The target is a ubiquitin-like domain-containing protein from Thermoplasmata.

Target sequence: MVRFTLKNITRDFSIRMDMPGDESIMEIRDTVEDYWGETDIVLVKDYYLLDFEKTVGEELADGDLVEIIPDPSMLRTSLYQVSER

Starting nanobody, numbered sequentially along its chain: EVQLQESGGGLVQAGGSLRLSCAASGSNFSLYNWGWYRQAPGKQREVVAVIYSDDDTEYVDSVKGRFTISRDNAKNTVYLQMNSLKPEDTAVYYCNVVDYRLRRNAEWGKGTLVTVSS

This is the structural model for those sequences.
């Protein structure tokens, strides 16, 4: 089991996670949807994106902080439209 | 199968208080992490408060200092004390487990409606 903190930056809400090391990082994304209904997100640790094709044990260790942010590729059109005035 | 029954909702004026209850059936209540969720009209259900098996708690920023989650392991019951209620707190409130494994198999209760008038 890996114990880490999952922080939703937009909502300023943290929740403690306790997941098997062989669990998929994708399961964290599914859990975010269950908690807050958010789907187009990326997971960040120490300025690095977590790889959804890897496991919890491969990417995370006890005491890590994982932050949820909106997926930049899904925001690209919005940033462009708001952009550069 | 865990069955959940929420109660305690109602119509209240802004600034008022309500206490929600959630009776849970099944074993291992004290080992689980519990949360209150809410779903406002036209919005996704969202978690607003969590109580862990060690009695530590977390709250969404918009309810900190106003809402208190608690539990009674002898009664298999989770509570949400809601003070200083605002119209934006209007929603159907649900309780459920928050452990990621348990949530896959958990069914939602009917919820309890909280309406806060201005």
């Amino acid at each position: 089991m890996v114990r880490f903190t999952l922080k939703n930056i937009t909502r300023d809400f943290s929740i403690r996670m306790d997941m098997p090391g062989d669990e998929s990082i994708m399961e964290i994304r599914d859990t975010v949807e269950d908690y807050w209904g958010e789907t187009d997100i990326v997971l960040v640790k120490d300025y690095y994106l977590l790889d959804f094709e890897k496991t919890v044990g491969e990417e995370l260790a006890d005491g890590d902080l994982v932050e949820i942010i909106p997926d930049p590729s899904m925001l690209r059109t919005s940033l462009y439209q708001v952009s550069e005035r | 199968e865990v069955q959940l029954q929420e109660s305690g909702g109602g119509l209240v004026q802004a600034g008022g208080s309500l206490r929600l209850s959630c009776a849970a059936s099944g074993s291992n209540f004290s080992l689980y992490n519990w949360g209150w969720y809410r779903q406002a009209p036209g919005k996704q259900r969202e978690v607003v408060a969590v109580i862990y098996s060690d009695d530590d708690t977390e709250y969404v920023d918009s309810v900190k200092g106003r809402f208190t989650i608690s539990r009674d392991n002898a009664k298999n019951t989770v509570y949400l004390q809601m003070n200083s209620l605002k119209p934006e707190d209007t929603a159907v409130y649900y309780c459920n487990v928050v452990d990621y494994r348990l949530r896959r198999n958990a069914e939602w209760g009917k919820g309890t409606l909280v309406t806060v008038s201005s």

All structures and binding outcomes here are computed predictions, not measurements.

Q: Tyr52, in the binder's CDR2, lies against the target's Arg16 and hydrogen bonds to its backbone. Is the binder with Y52L predicted to be weaker or stronger?

A: Much weaker. No reliable binding pose emerges, so the contacts of leucine cannot be read. It has neither a flat ring nor a hydroxyl, which suggests that tyrosine's hold on this target strand matters. The starting design remains the current lead.

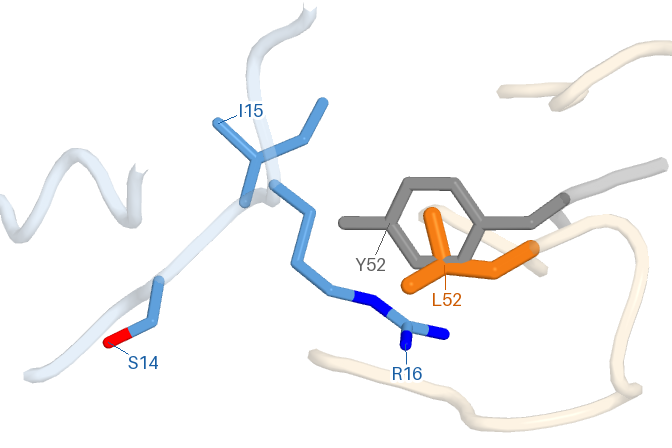
Y52L beside the target's Ser14, Ile15 and Arg16, with the old side chain in gray, the new one in orange and target residues in blue. Dashes in these pictures mark polar contacts in a single prediction; the discussion ignores those that don't recur across predictions.

Q: Val98, in the binder's CDR3, rests on the target's helical Tyr35 and hydrogen bonds to it through its own backbone. Does predicted binding rise after V98W?

A: No, it falls, and Val98 stays. The modelled complex is too uncertain to interpret, but a bulky indole may not fit where valine sits.

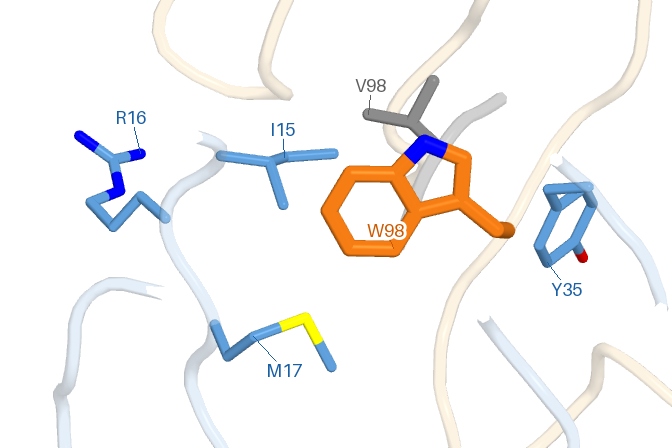
V98W with the target's Ile15, Arg16, Met17 and Tyr35.

Q: The binder's Tyr100, in CDR3, touches the target's Met19, Pro20 and Glu23 and hydrogen bonds to that glutamate. Is Y100H tolerated without loss of predicted affinity?

A: Yes, predicted affinity is about unchanged. Histidine keeps the hydrogen bond and the Met19 contact, and leans on the target's Thr31 instead of Pro20. The exchange appears even, and the mutation is not carried forward.

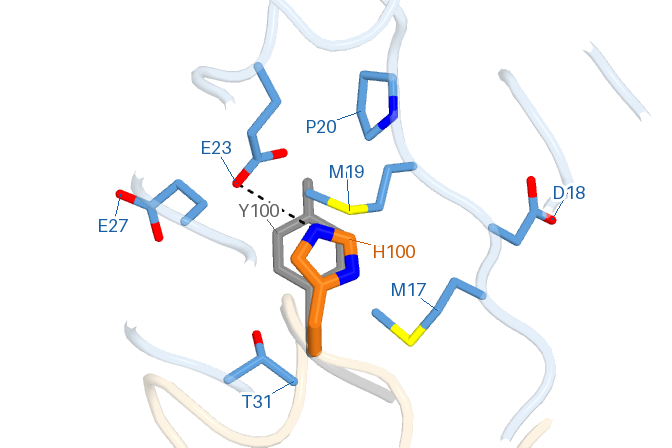
Y100H among the target's Met19, Pro20, Glu23 and Thr31.

Q: Y100V removes both the ring and the hydroxyl that bonds to the target's Glu23. Can it be regarded as beneficial for modelled engagement of the target?

A: No, it is predicted to make little difference, and the current lead stands. Valine meets the target's Met19 and Thr31 without the hydrogen bond, so that bond seems dispensable when other packing is available.

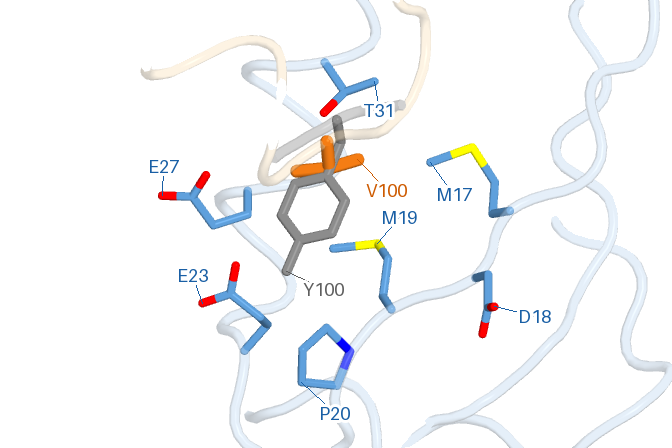
Y100V among the target's Met19, Pro20, Glu23 and Thr31.

Q: Y52E puts an acid in place of the binder tyrosine that lies along the target's Arg16. In which direction does it shift predicted affinity?

A: Sharply downward, again without a trustworthy pose, so Tyr52 stays. An opposite charge near arginine is no guarantee of a useful salt bridge. Since leucine also fares badly, the site probably depends on tyrosine's shape and hydrogen bond.

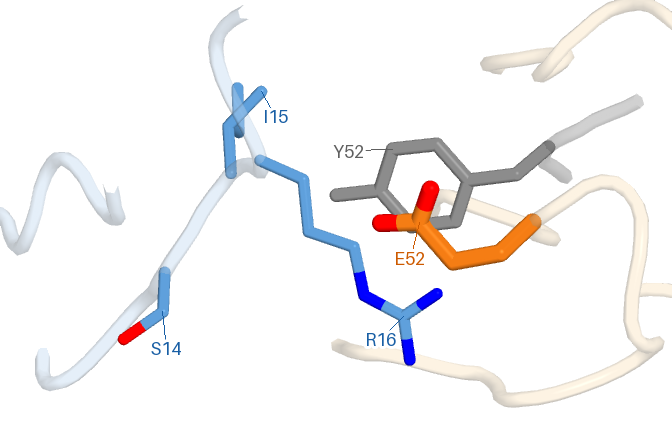
Y52E beside the target's Ser14, Ile15 and Arg16.

Q: Y100W enlarges the binder ring that sits on the target's Met19, Pro20 and Glu23. How does predicted affinity change?

A: It rises, and Y100W becomes the current lead. Tryptophan covers the same residues, reaches the target's Glu27 and hydrogen bonds to the backbone of its Asp18. The backbone of Trp100 also bonds to the target's Thr31. The broad indole likely spans this meeting of strand, loop and helix better than smaller side chains can.

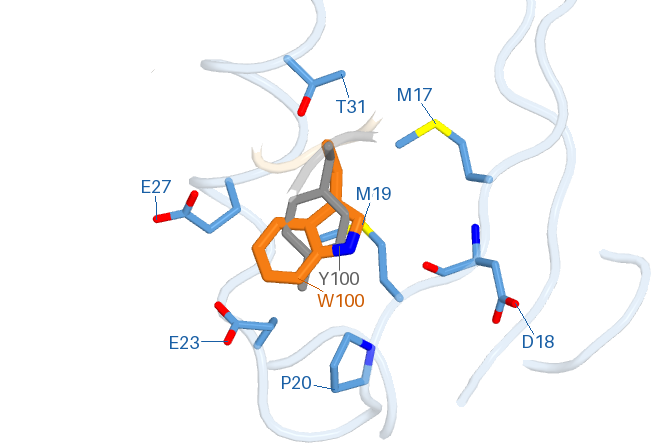
Y100W with the target's Asp18, Met19, Pro20, Glu23, Glu27 and Thr31.

Q: The binder's Tyr59, in CDR2, only grazes the target's Phe13. Is predicted binding weaker or stronger with Y59V added?

A: Stronger, making Y59V+Y100W the current lead. Valine hardly reaches Phe13 either, so direct contacts do not explain the gain. An effect on how the neighboring binder residues sit is possible.

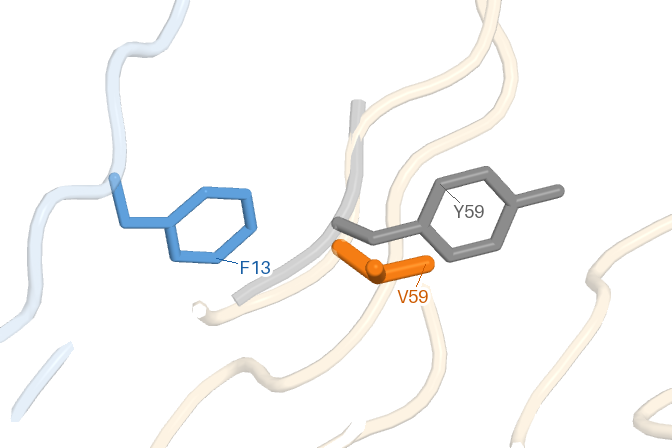
Y59V near the target's Phe13.

Q: The binder's Glu58, also in CDR2, rests against the target's Phe13. Does predicted binding rise after E58D, which keeps the charge on a shorter side chain?

A: No, it falls, and Glu58 is kept. Aspartate still touches Phe13, but the binder's Asp61 leaves the target's Asp12, and its Trp100 and Arg103 lose hydrogen bonds to the target backbone at Asp18 and Asp30. Side-chain length here may help set how the whole binder sits.

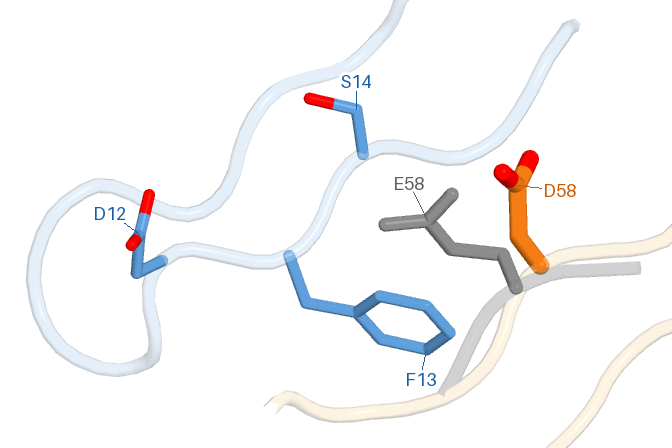
E58D beside the target's Asp12, Phe13 and Ser14.

Q: Leu102, in the binder's CDR3, leans on the target's Tyr35 in the current lead. Is L102S tolerated without loss of predicted affinity?

A: No, predicted affinity is lost, and leucine stays. Ser102 makes a backbone hydrogen bond to the target's Glu27 instead, while the binder's Val47 and Val50 lose their packing against the target's Tyr35 and Ile15, respectively. A small polar residue probably cannot replace leucine's hydrophobic support.

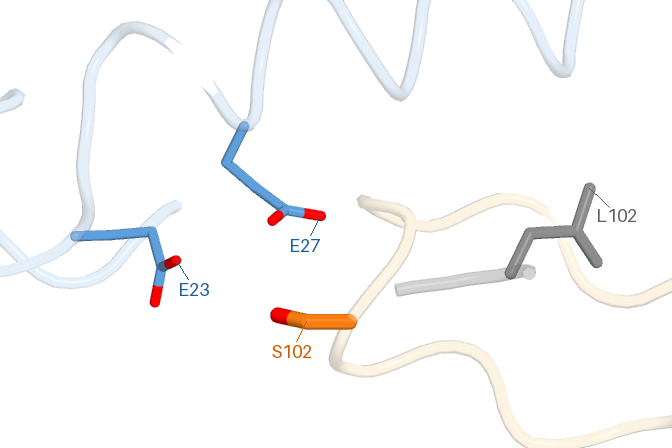
L102S with the target's Glu23 and Glu27, the old binder superimposed on the new pose.

Q: E58M replaces the binder's acid beside the target's Phe13 with a flexible, nonpolar chain. Can it be regarded as beneficial for modelled engagement?

A: No, it is predicted to be highly detrimental and is dropped. Methionine touches the target's Phe13 and Ile15, and the binder's Trp108 reaches the target's Tyr35. However, the binder's Val47 loses both its packing and its backbone hydrogen bond with Tyr35, and its Glu46 leaves the target's Trp36. The added local contact seems to come at the expense of the framework's grip.

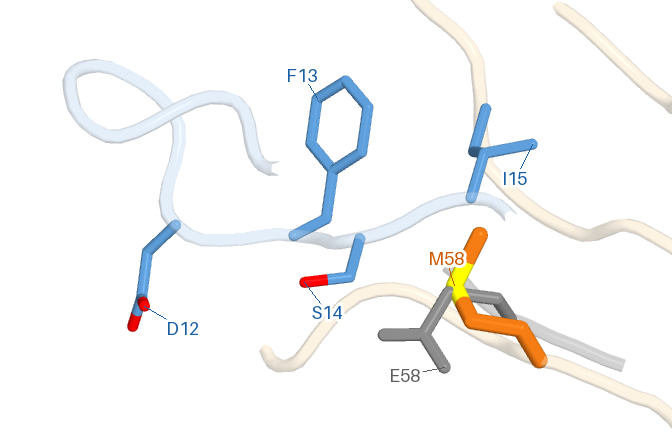
E58M beside the target's Asp12, Phe13, Ser14 and Ile15.

Q: The binder's Trp100 covers the target's Met19, Pro20, Glu23 and Glu27, with hydrogen bonds to Asp18 and Thr31. Which way does W100L shift predicted affinity?

A: Steeply downward, so tryptophan stays. Leucine lies on the target's helix at Asp30, Thr31 and Asp34. Nearby contacts rearrange: the binder's Arg104 gains a salt bridge to Asp30, but its Val98 leaves the target's Ile15. Leucine apparently lacks the reach and hydrogen-bond donor that give tryptophan its advantage.

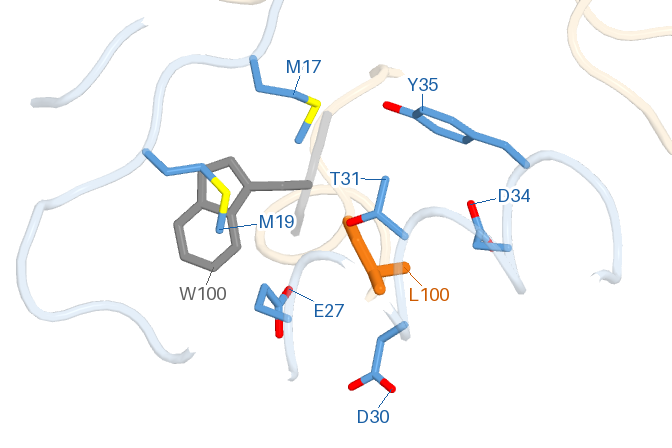
W100L with the target's Met19, Glu27, Asp30, Thr31 and Asp34.

Q: In the current lead, the binder's Val98 nestles against the target's Ile15 and Tyr35. What happens to predicted affinity with V98I, which adds one carbon?

A: It falls a long way, and the mutation is set aside. Isoleucine keeps Tyr35 but loses Ile15. The binder's Val50 gains contact with the target's Phe13, while its Asp56 loses a salt bridge to the target's Arg16. Together with V98W, this suggests a site with little spare room.

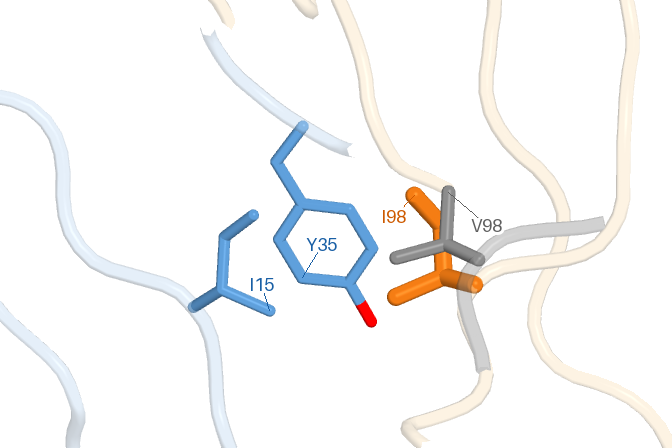
V98I with the target's Ile15 and Tyr35.

Q: E58L places a branched hydrophobic side chain where the binder's glutamate meets the target's Phe13. Is the binder predicted to be weaker or stronger?

A: Far weaker, and the current lead is unchanged. Leucine still touches Phe13, but the binder's Glu46, Asp61 and Trp100 lose their packing against the target's Trp36, Asp12 and Glu27, respectively. Since aspartate costs less than either nonpolar replacement, both charge and length probably matter, although no salt bridge from Glu58 is seen.

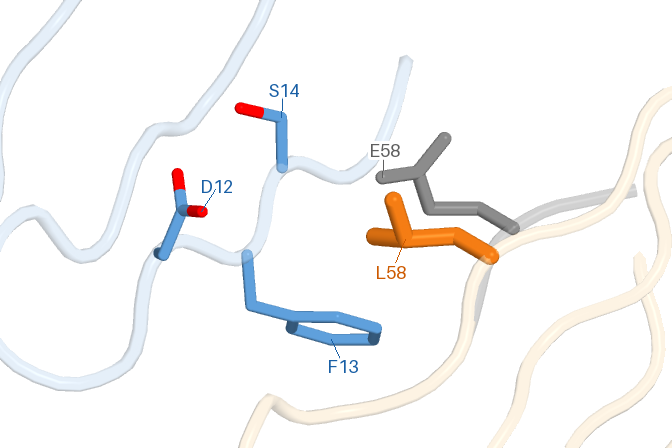
E58L beside the target's Asp12, Phe13 and Ser14.

Q: The binder's Asp99, in CDR3, hydrogen bonds through its backbone to the target's Tyr35. Does predicted binding rise after D99E?

A: No, it falls, so Asp99 is retained. The backbone bond survives, but the binder's Trp100 loses its bond to the target's Asp18, and framework packing against the target's Trp36 and Asp12 disappears. The longer side chain may alter the loop's shape.

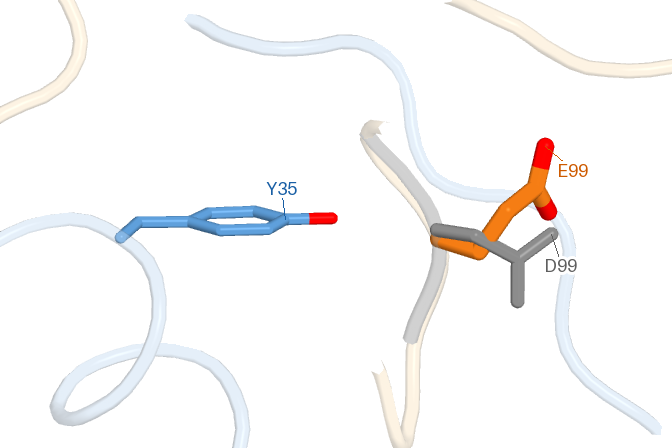
D99E near the target's Tyr35.

Q: The binder's Asn105, in CDR3, makes no lasting contact with the target. Is N105Y tolerated without loss of predicted affinity?

A: Yes, and predicted affinity even improves, so Y59V+Y100W+N105Y becomes the current lead. Tyrosine has no consistent target partner either, leaving the gain unexplained by contacts. It might help hold CDR3 in a useful shape.

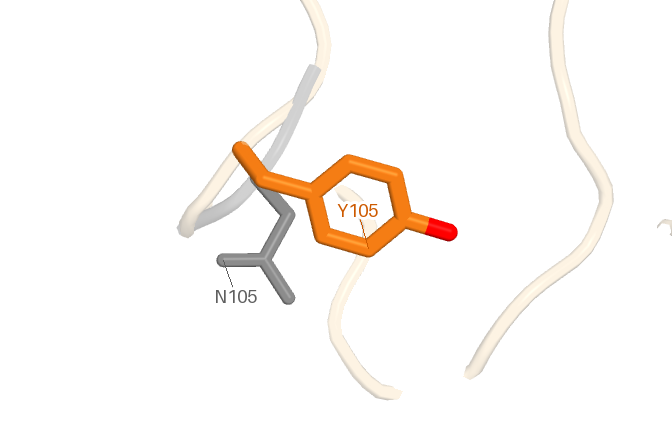
N105Y, with no target residue close enough to be drawn.

Q: V98Q brings a longer, polar side chain to the binder position that touches the target's Ile15 and Tyr35. Can it be regarded as beneficial for modelled engagement?

A: No, it is predicted to be strongly detrimental and is not kept. Glutamine touches and hydrogen bonds to Tyr35 but gives up Ile15. Although the binder's Arg101 gains a salt bridge to the target's Glu23, its Asp99 and Trp100 lose their bonds to the target's Tyr35 and Asp18. New polar contacts apparently do not make up for valine's compact fit.

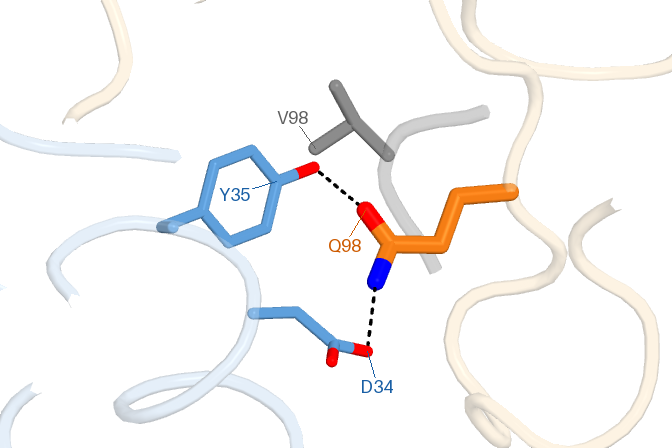
V98Q with the target's Asp34 and Tyr35, the old binder superimposed on the new pose.

The best design overall is Y59V+Y100W+N105Y. It is predicted to bind far better than the starting nanobody, and its interface is modelled with confidence.

Final sequence: EVQLQESGGGLVQAGGSLRLSCAASGSNFSLYNWGWYRQAPGKQREVVAVIYSDDDTEVVDSVKGRFTISRDNAKNTVYLQMNSLKPEDTAVYYCNVVDWRLRRYAEWGKGTLVTVSS

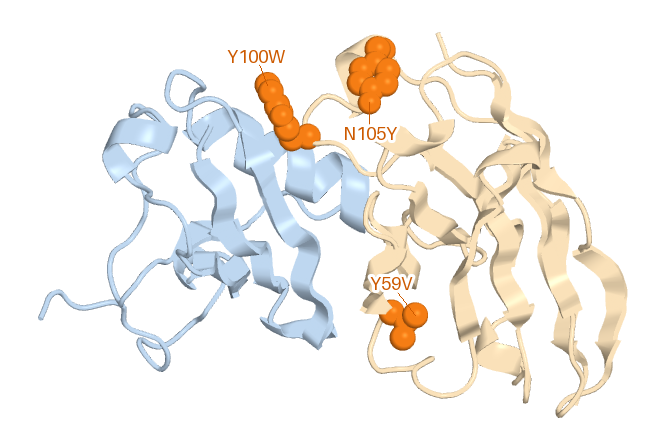
The whole final complex, with the target in pale blue, the binder in pale orange and the side chains changed by Y59V+Y100W+N105Y as orange spheres.

Against this target, the predictions favor a binder that covers the hydrophobic patch of Phe13, Ile15, Tyr35 and Trp36 with compact side chains. The binder's Val47, Val50, Val60 and Val98 do this, helped by backbone hydrogen bonds to the target's Tyr35. A large aromatic is favored at binder position 100, where tryptophan reaches from the target's Asp18 across to its helix, and at position 52, where tyrosine holds the target's Arg16.

Complementary charges surround this core in the model, though no trial tests them directly. The binder's Glu46 pairs with the target's Arg11, and its Asp54 and Asp56 pair with the target's Arg16. Its Arg103 meets the target's Glu33 and Asp34, and its Arg104 meets the target's Glu23 and Glu27.

The predictions also favor Val59 and Tyr105 in the binder, for reasons the contacts do not reveal, along with keeping Glu58, Asp99 and Leu102. They argue against enlarging Val98, trading the rings of Tyr52 or Trp100 for nonaromatic chains, and making Glu58 shorter or nonpolar. Even a conservative mutation that keeps its own contact can cost others across the interface.